# Substitutions in a nanobody against a Paenibacillus PLAT domain-containing protein

The target is a PLAT domain-containing protein from Paenibacillus.

Target sequence: MIKKFSAILLTGVLAMSLATSAYAANESLQVISEPGEDNTAGSISGQDKEGKFTFFTTQSGGLNYAKAAVLSSCGGAPIDLEIKGVGSITKAIKLSSSCTYKVRLWNETGGTAKAFLRNWE

Starting nanobody, numbered sequentially rather than by an antibody scheme: EVQLVESGGGVVQPGGSLRLSCAASGFTFSSADLWWYRQAAGIERELIASIWDDGTIHYVDSVKGRFTISRDNSENTMYLQMNSLRAEDTGLYYCAKYGFRPDSGGDTWKVDYYWGQGTLVTVSS

This is the structural model for those sequences.
């Protein structure tokens, strides 16, 4: 009568601590703010390497003024950029894999403003 | 006008618990990202935890497993449940909201935190 040799005897506990192995993935986001808007897009994770933050304003019939920031769930000083006029700024920024990031874009006046953040070069 | 008011601090023995509250007004609370910081004497404020509008939560390593951050959007209030308190948890606890503030002088805006007045937590035997 054999029931089953079952695989019972090897229930050794194996479980490795795999939960912390995050696969790095290329992620990006875009936020757009029309004049008078304060919009946010996010979130993306860091990859412990250089990413790129791009912020620009577009043509209008008057004064342009906008600001953009990258905020981290880990706190600390955000990366803040300001444009008066029509222009663009690109900054390389390192994004930690233990943190999540979002972009906020305040467009006070002028044309449409846009900002982009990606977690790779 | 943005206001953040912390409460719930007090004196407690090591191993005890406290629950802090941060009552907020002057902004759309449900869309705000929020942070808890603390400041011990002679030290700059340090991050403790954050909770974003989308549910993202972060803790620094020194409080993981002991502290729990939460929010109640219907009451415009953020909470910090602190368990297993230690002497090094003593300090002034602030809630914070990141935002766009006019700097004095008018020509510059600062993207910076709004802070409450703080609530004192003392862990001592």

All structures and outcomes here are computed predictions, and none is measured.

## CDR2 and CDR3

The W52G variant is set against the starting design, the first baseline, and its predicted binding is inferior. Trp52 in the binder's CDR2 lies against target Ser72, Ser73, Thr100, Tyr101 and Lys102, bridging two stretches of the chain. With glycine, the complex cannot be modelled reliably. Removing the side chain probably empties that space and may also loosen the loop.

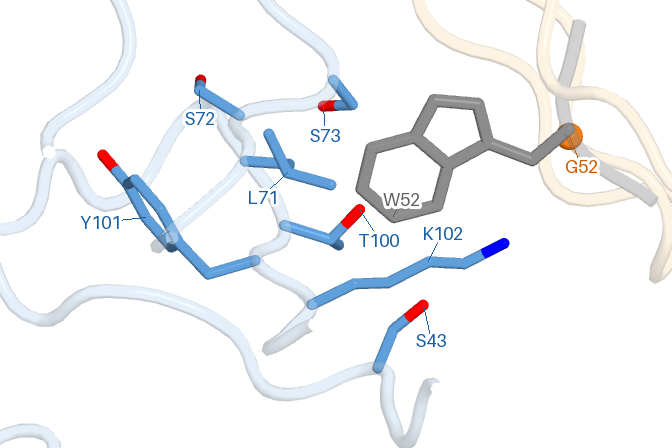
W52G, with the old side chain in gray, the new residue in orange and target residues in blue, including Ser72, Ser73, Thr100 and Lys102. Here and below, any dashes link polar atoms that lie close in one sampled model; some don't hold up in repeat predictions, and the text doesn't count them.

The sequence containing D53L/Y98W is predicted to bind more loosely than the baseline. Asp53 in CDR2 forms a salt bridge with target Lys102, and Tyr98 in CDR3 rests on target Leu71 and Pro78. Leucine cannot keep the charge pair, and tryptophan needs more room than tyrosine. Either could be responsible, and the variant gives no dependable structure to inspect.

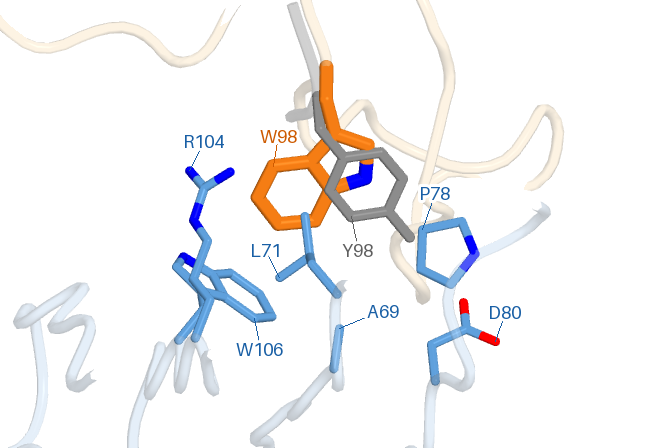
Y98W beside target Ala69, Leu71, Pro78 and Arg104.

Once H58V/K110Y is made, the binder is expected to grip the target more loosely than the baseline does. His58 in CDR2 sits against target Ser73 and Cys74, whereas Lys110 in CDR3 only grazes target Lys67. The variant's placement is uncertain. A short, branched valine may fail to reach the loop that histidine covers, though the new tyrosine could also contribute.

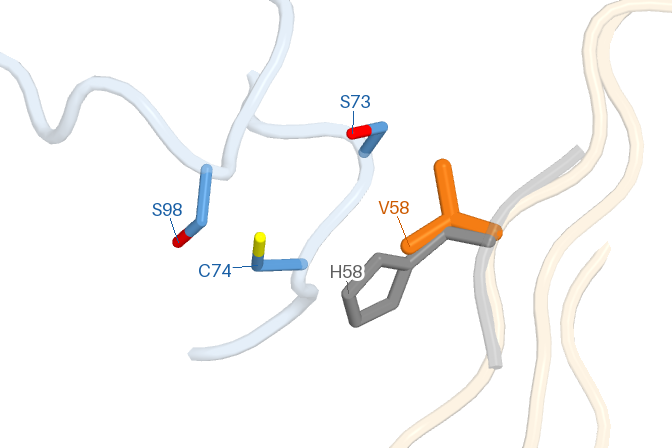
H58V, overlaid on the baseline's pose, with target Ser73, Cys74 and Ser98.

With W52N/W109Q in place, predicted binding is weaker than for the baseline. Besides removing the broad contact of binder Trp52, this replaces Trp109 in CDR3, which leans on target Lys67 and has a backbone hydrogen bond to it. No clear binding arrangement emerges. Glutamine could in principle keep a backbone bond, so the likelier cost is the exchange of large rings for small polar amides, at either position or both.

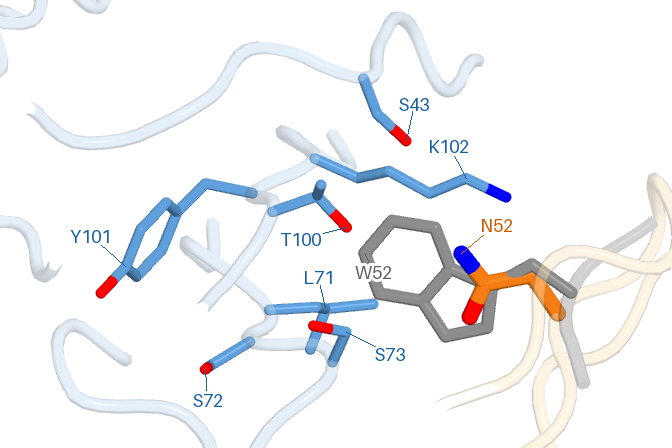
W52N among target Ser72, Ser73, Thr100, Tyr101 and Lys102.

Set against the baseline, the H58N variant shows inferior computed binding. This time the binder's His58 contact with target Ser73 and Cys74 is changed alone, and the model no longer settles on a bound position. Asparagine can mimic some of histidine's hydrogen bonding, which suggests that the ring's shape and reach matter here.

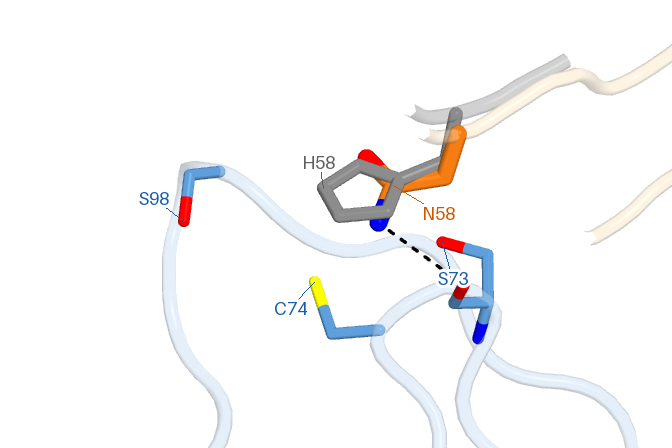
H58N next to target Ser73, Cys74 and Ser98.

The sequence containing S50K binds more loosely than the baseline in the prediction. Ser50 in CDR2 hydrogen-bonds to the backbone of target Ser73, which requires the two proteins to approach closely. Lysine cannot be placed with any certainty. Its long, charged side chain probably does not fit a gap suited to a small hydroxyl.

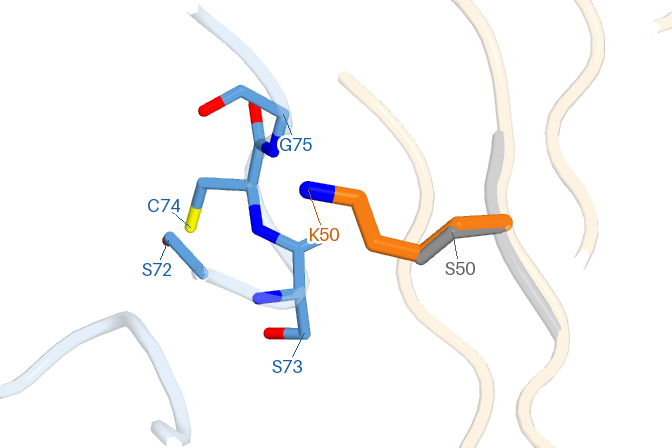
S50K, superimposed on the baseline's pose, with target Ser72, Ser73, Cys74 and Gly75.

Once W35Y/H58N is made, the modelled grip is looser than the baseline's. Trp35 in CDR1 only brushes target Leu71, Ser72, Ser73 and Gly75, near the contact made by binder His58. The variant yields no trustworthy complex. H58N is already unfavorable alone, so tyrosine at 35 evidently fails to rescue it, but the tyrosine's own effect is unresolved.

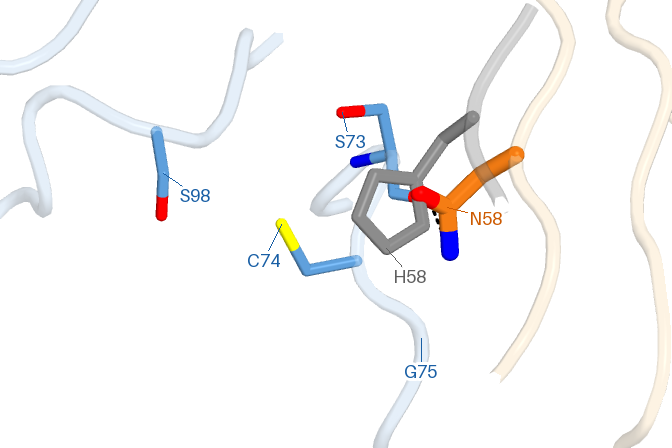
The H58N substitution of W35Y/H58N, with target Ser73, Cys74, Gly75 and Ser98.

With Y98K in place, binding is predicted to be weaker than for the baseline. The binder's Tyr98 ring covers target Leu71 and Pro78, both nonpolar, while the lysine variant has no well-defined bound structure. A flexible chain ending in a charge is probably a poor match for this patch, since burying that charge means stripping it of water.

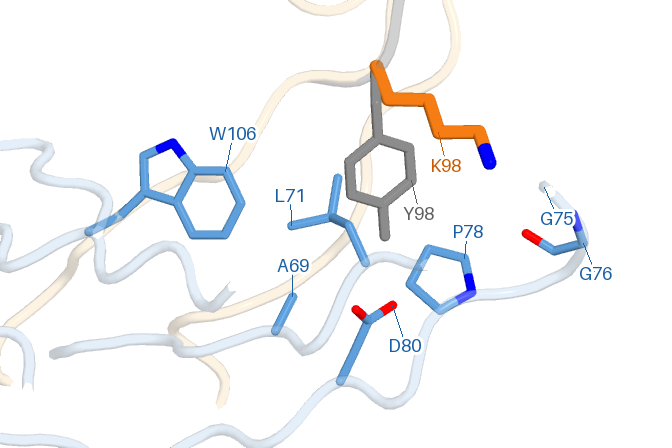
Y98K, laid over the baseline's pose, with target Ala69, Leu71, Pro78 and Asp80.

The W52Q variant is compared with the baseline, and its predicted binding is inferior. Glutamine reaches further than glycine or asparagine, yet it too leaves the docking unresolved. The target surface formed by Ser72, Ser73 and Thr100 through Lys102 seems to need a flat, largely nonpolar partner. The starting design remains the baseline.

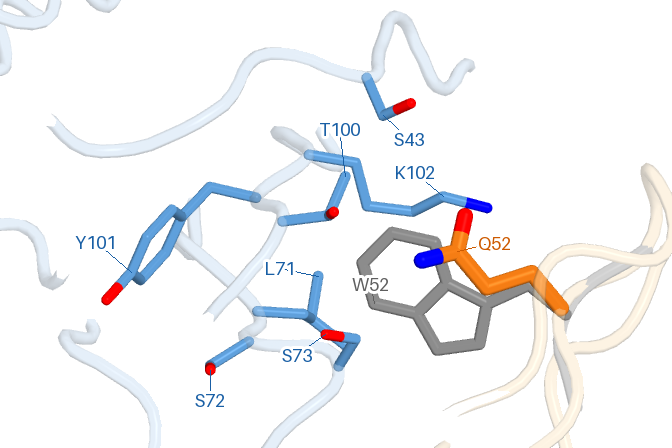
W52Q, overlaid on the baseline's pose, with target Ser72, Ser73, Thr100 and Lys102.

## CDR1 and its neighbors

The sequence containing S31R is predicted to bind more tightly than the baseline. Ser31 in CDR1 has no consistent contact with the target, whereas arginine reaches the backbone of target Asp38 and hydrogen-bonds to it. It also brings a positive charge near target Arg104, but the added bond appears to outweigh any repulsion. S31R is carried forward into the new baseline.

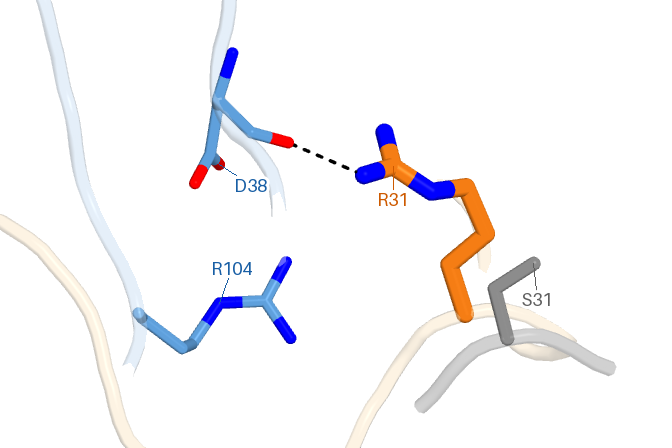
S31R with target Asp38 and Arg104.

Once W35Y/H58R is made, the binder is expected to hold the target more loosely than this new baseline does. Binder Trp35, which now rests on target Gly75, gives way to a tyrosine that hydrogen-bonds to the backbone of target Ser72. Binder Arg58 keeps histidine's contacts with target Ser73 and Cys74 and adds a hydrogen bond to the backbone of target Ser98. These contacts do not explain the decline, and they show that new hydrogen bonds need not improve a design.

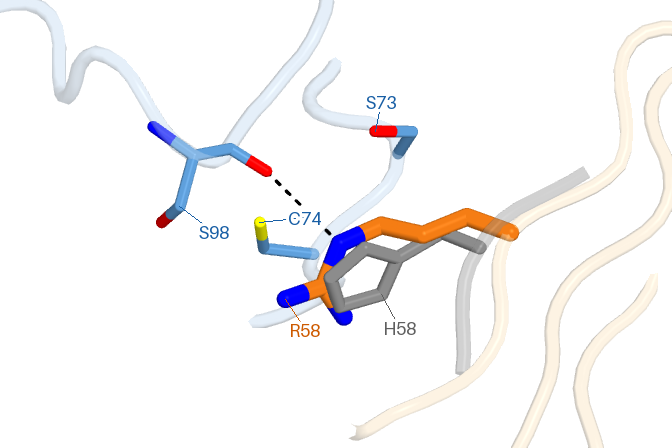
H58R beside target Ser73, Cys74 and Ser98.

## Binder positions 52 and 98

With W52M in place, predicted binding is much weaker than for the baseline. Binder Trp52 here touches target Leu71 as well as Ser72, Ser73, Thr100, Tyr101 and Lys102, while the methionine variant cannot be docked convincingly. Methionine is nonpolar but narrow and flexible, so hydrophobicity alone seems insufficient without the rigid face of a ring.

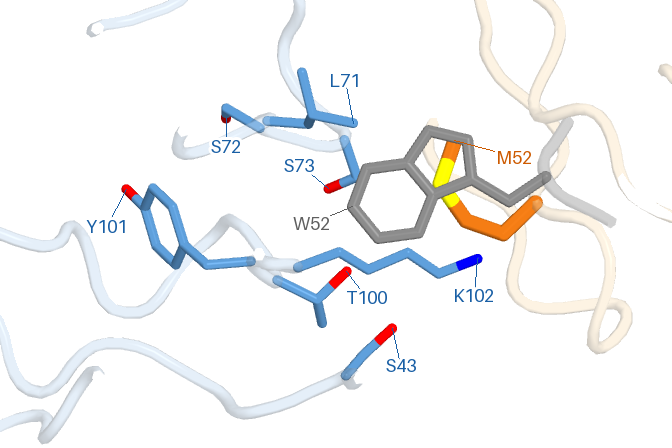
W52M among target Leu71, Ser72, Ser73, Thr100 and Lys102.

Set against the baseline, the Y98F variant shows far superior computed binding. Binder Tyr98 contacts target Ala69, Leu71 and Pro78 in this baseline. Phenylalanine keeps those contacts and also meets target Arg104. Elsewhere, binder Asp33 comes against target Leu71, binder Trp35 hydrogen-bonds to the backbone of target Ser72, and binder Ser50 closes onto target Ser73.

The only chemical difference is the loss of a hydroxyl. That group is plausibly costly to bury on this mostly nonpolar patch, and removing it may let CDR1 and CDR2 seat more closely. The baseline now carries S31R/Y98F.

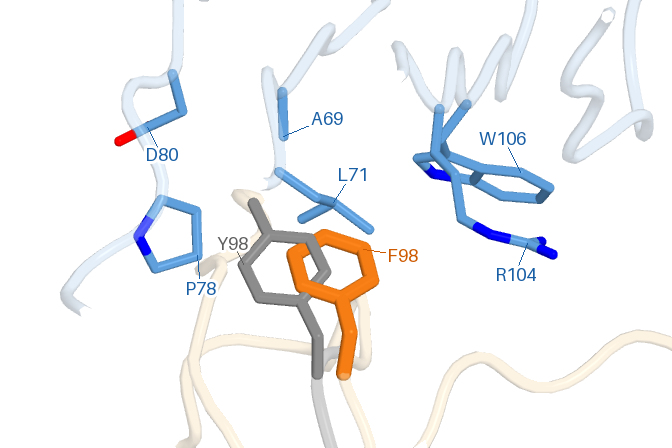
Y98F with target Ala69, Leu71, Pro78 and Arg104.

The sequence containing W52F/K110S is predicted to bind more tightly than the baseline. Binder Phe52 retains target Ser72, Ser73, Thr100 and Lys102, gives up Leu71 and Tyr101, and picks up Ser43. Binder Ser110, like the lysine before it, only skims target Lys67. Binder Trp35 now meets target Leu71, and binder His58 gains a hydrogen bond to the backbone of target Ser98.

The smaller ring may preserve the flat contact while making room for its neighbors. However, neither substitution is tested alone, so the gain belongs to the pair. Both join the baseline.

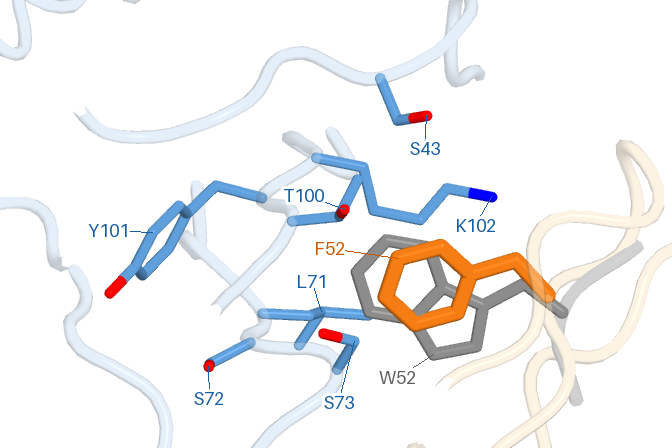
W52F among target Ser43, Ser72, Ser73, Thr100 and Lys102.

Once F98W is made, the modelled grip is far looser than the baseline's. Tryptophan touches the same target residues as phenylalanine: Ala69, Leu71, Pro78 and Arg104. The losses appear in CDR1, where binder Arg31 loses its backbone hydrogen bond to target Arg104 and binder Asp33 loses its salt bridge to the same residue. The two arginines' like charges also separate, which evidently does not compensate. The larger ring may shift target Arg104 away from its partners, and the baseline keeps phenylalanine.

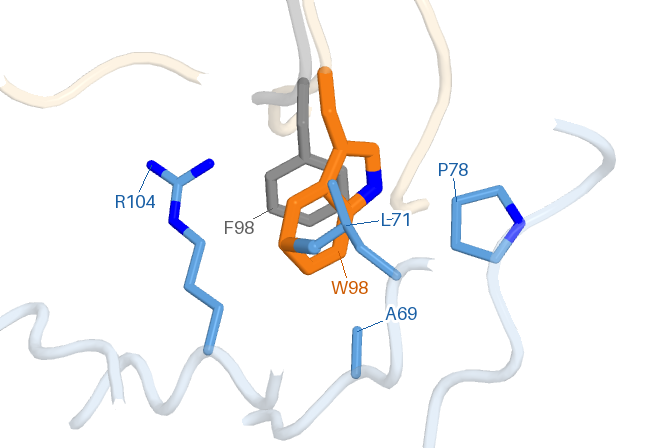
F98W beside target Ala69, Leu71, Pro78 and Arg104.

With F52Y in place, binding is predicted to be much weaker than for the baseline. Binder Phe52 fits among target Ser43, Ser72, Ser73, Thr100 and Lys102, but the tyrosine variant gives no reliable complex, so its contacts offer no explanation. One possibility is that the hydroxyl at the ring's tip points where there is neither room nor a bonding partner. Tryptophan, though larger, spreads its bulk in a different direction.

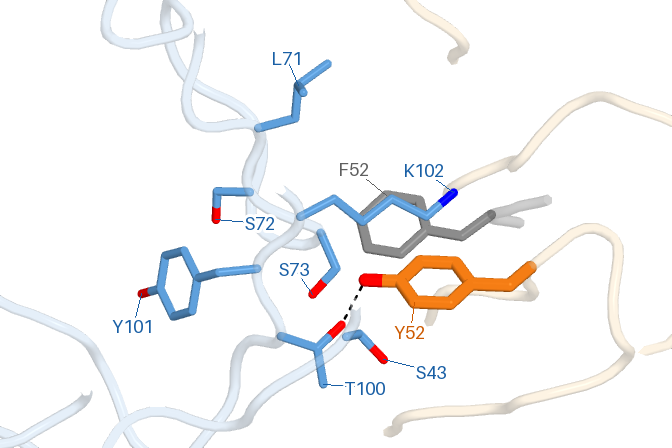
F52Y with target Ser43, Ser72, Ser73, Thr100 and Lys102.

## The whole interface

The best design in the series carries S31R/W52F/Y98F/K110S. Its predicted binding is far stronger than that of the start, and its interface is modelled with confidence.

Final sequence: EVQLVESGGGVVQPGGSLRLSCAASGFTFSRADLWWYRQAAGIERELIASIFDDGTIHYVDSVKGRFTISRDNSENTMYLQMNSLRAEDTGLYYCAKFGFRPDSGGDTWSVDYYWGQGTLVTVSS

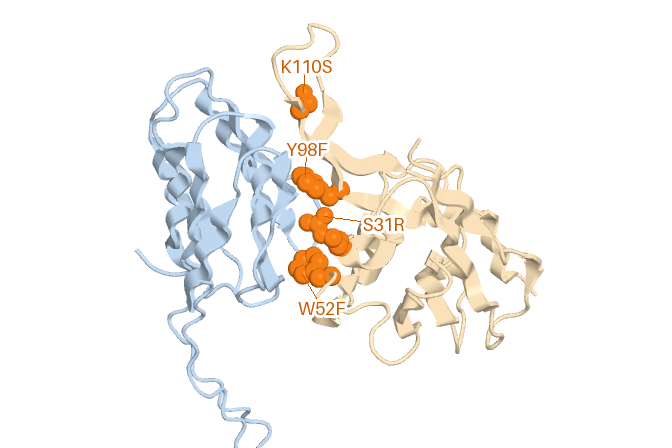
The final complex, with the target in pale blue, the binder in pale orange and the side chains of S31R/W52F/Y98F/K110S as orange spheres.

The predictions favor phenylalanine at two binder positions. At 98 it covers target Ala69, Leu71, Pro78 and Arg104, and it does far better than tyrosine or tryptophan. At 52 it bridges target Ser72 and Ser73 to Thr100 and Lys102. Tryptophan is workable there, and phenylalanine's advantage is seen only together with serine at 110.

Around these rings, the favored binder has arginine at 31 to reach the backbone of target Asp38, a small serine at 50, and histidine at 58 against target Ser73 and Cys74. Binder Asp33 and Asp53 supply negative charge opposite target Lys102 and Arg104. In CDR3, Phe100 and Trp109 both lie against target Trp106, while binder Tyr37 and Tyr113 hydrogen-bond to the backbone of target Gly76. These acidic and outer aromatic contacts appear in the final model, but no variant tests them individually.

The predictions argue against glycine, amides, methionine or tyrosine at binder position 52, against lysine at 50 or 98, and against the tested replacements of binder His58. Above all, they favor matching ring size and polarity closely at 52 and 98, where a single added hydroxyl greatly weakens predicted binding.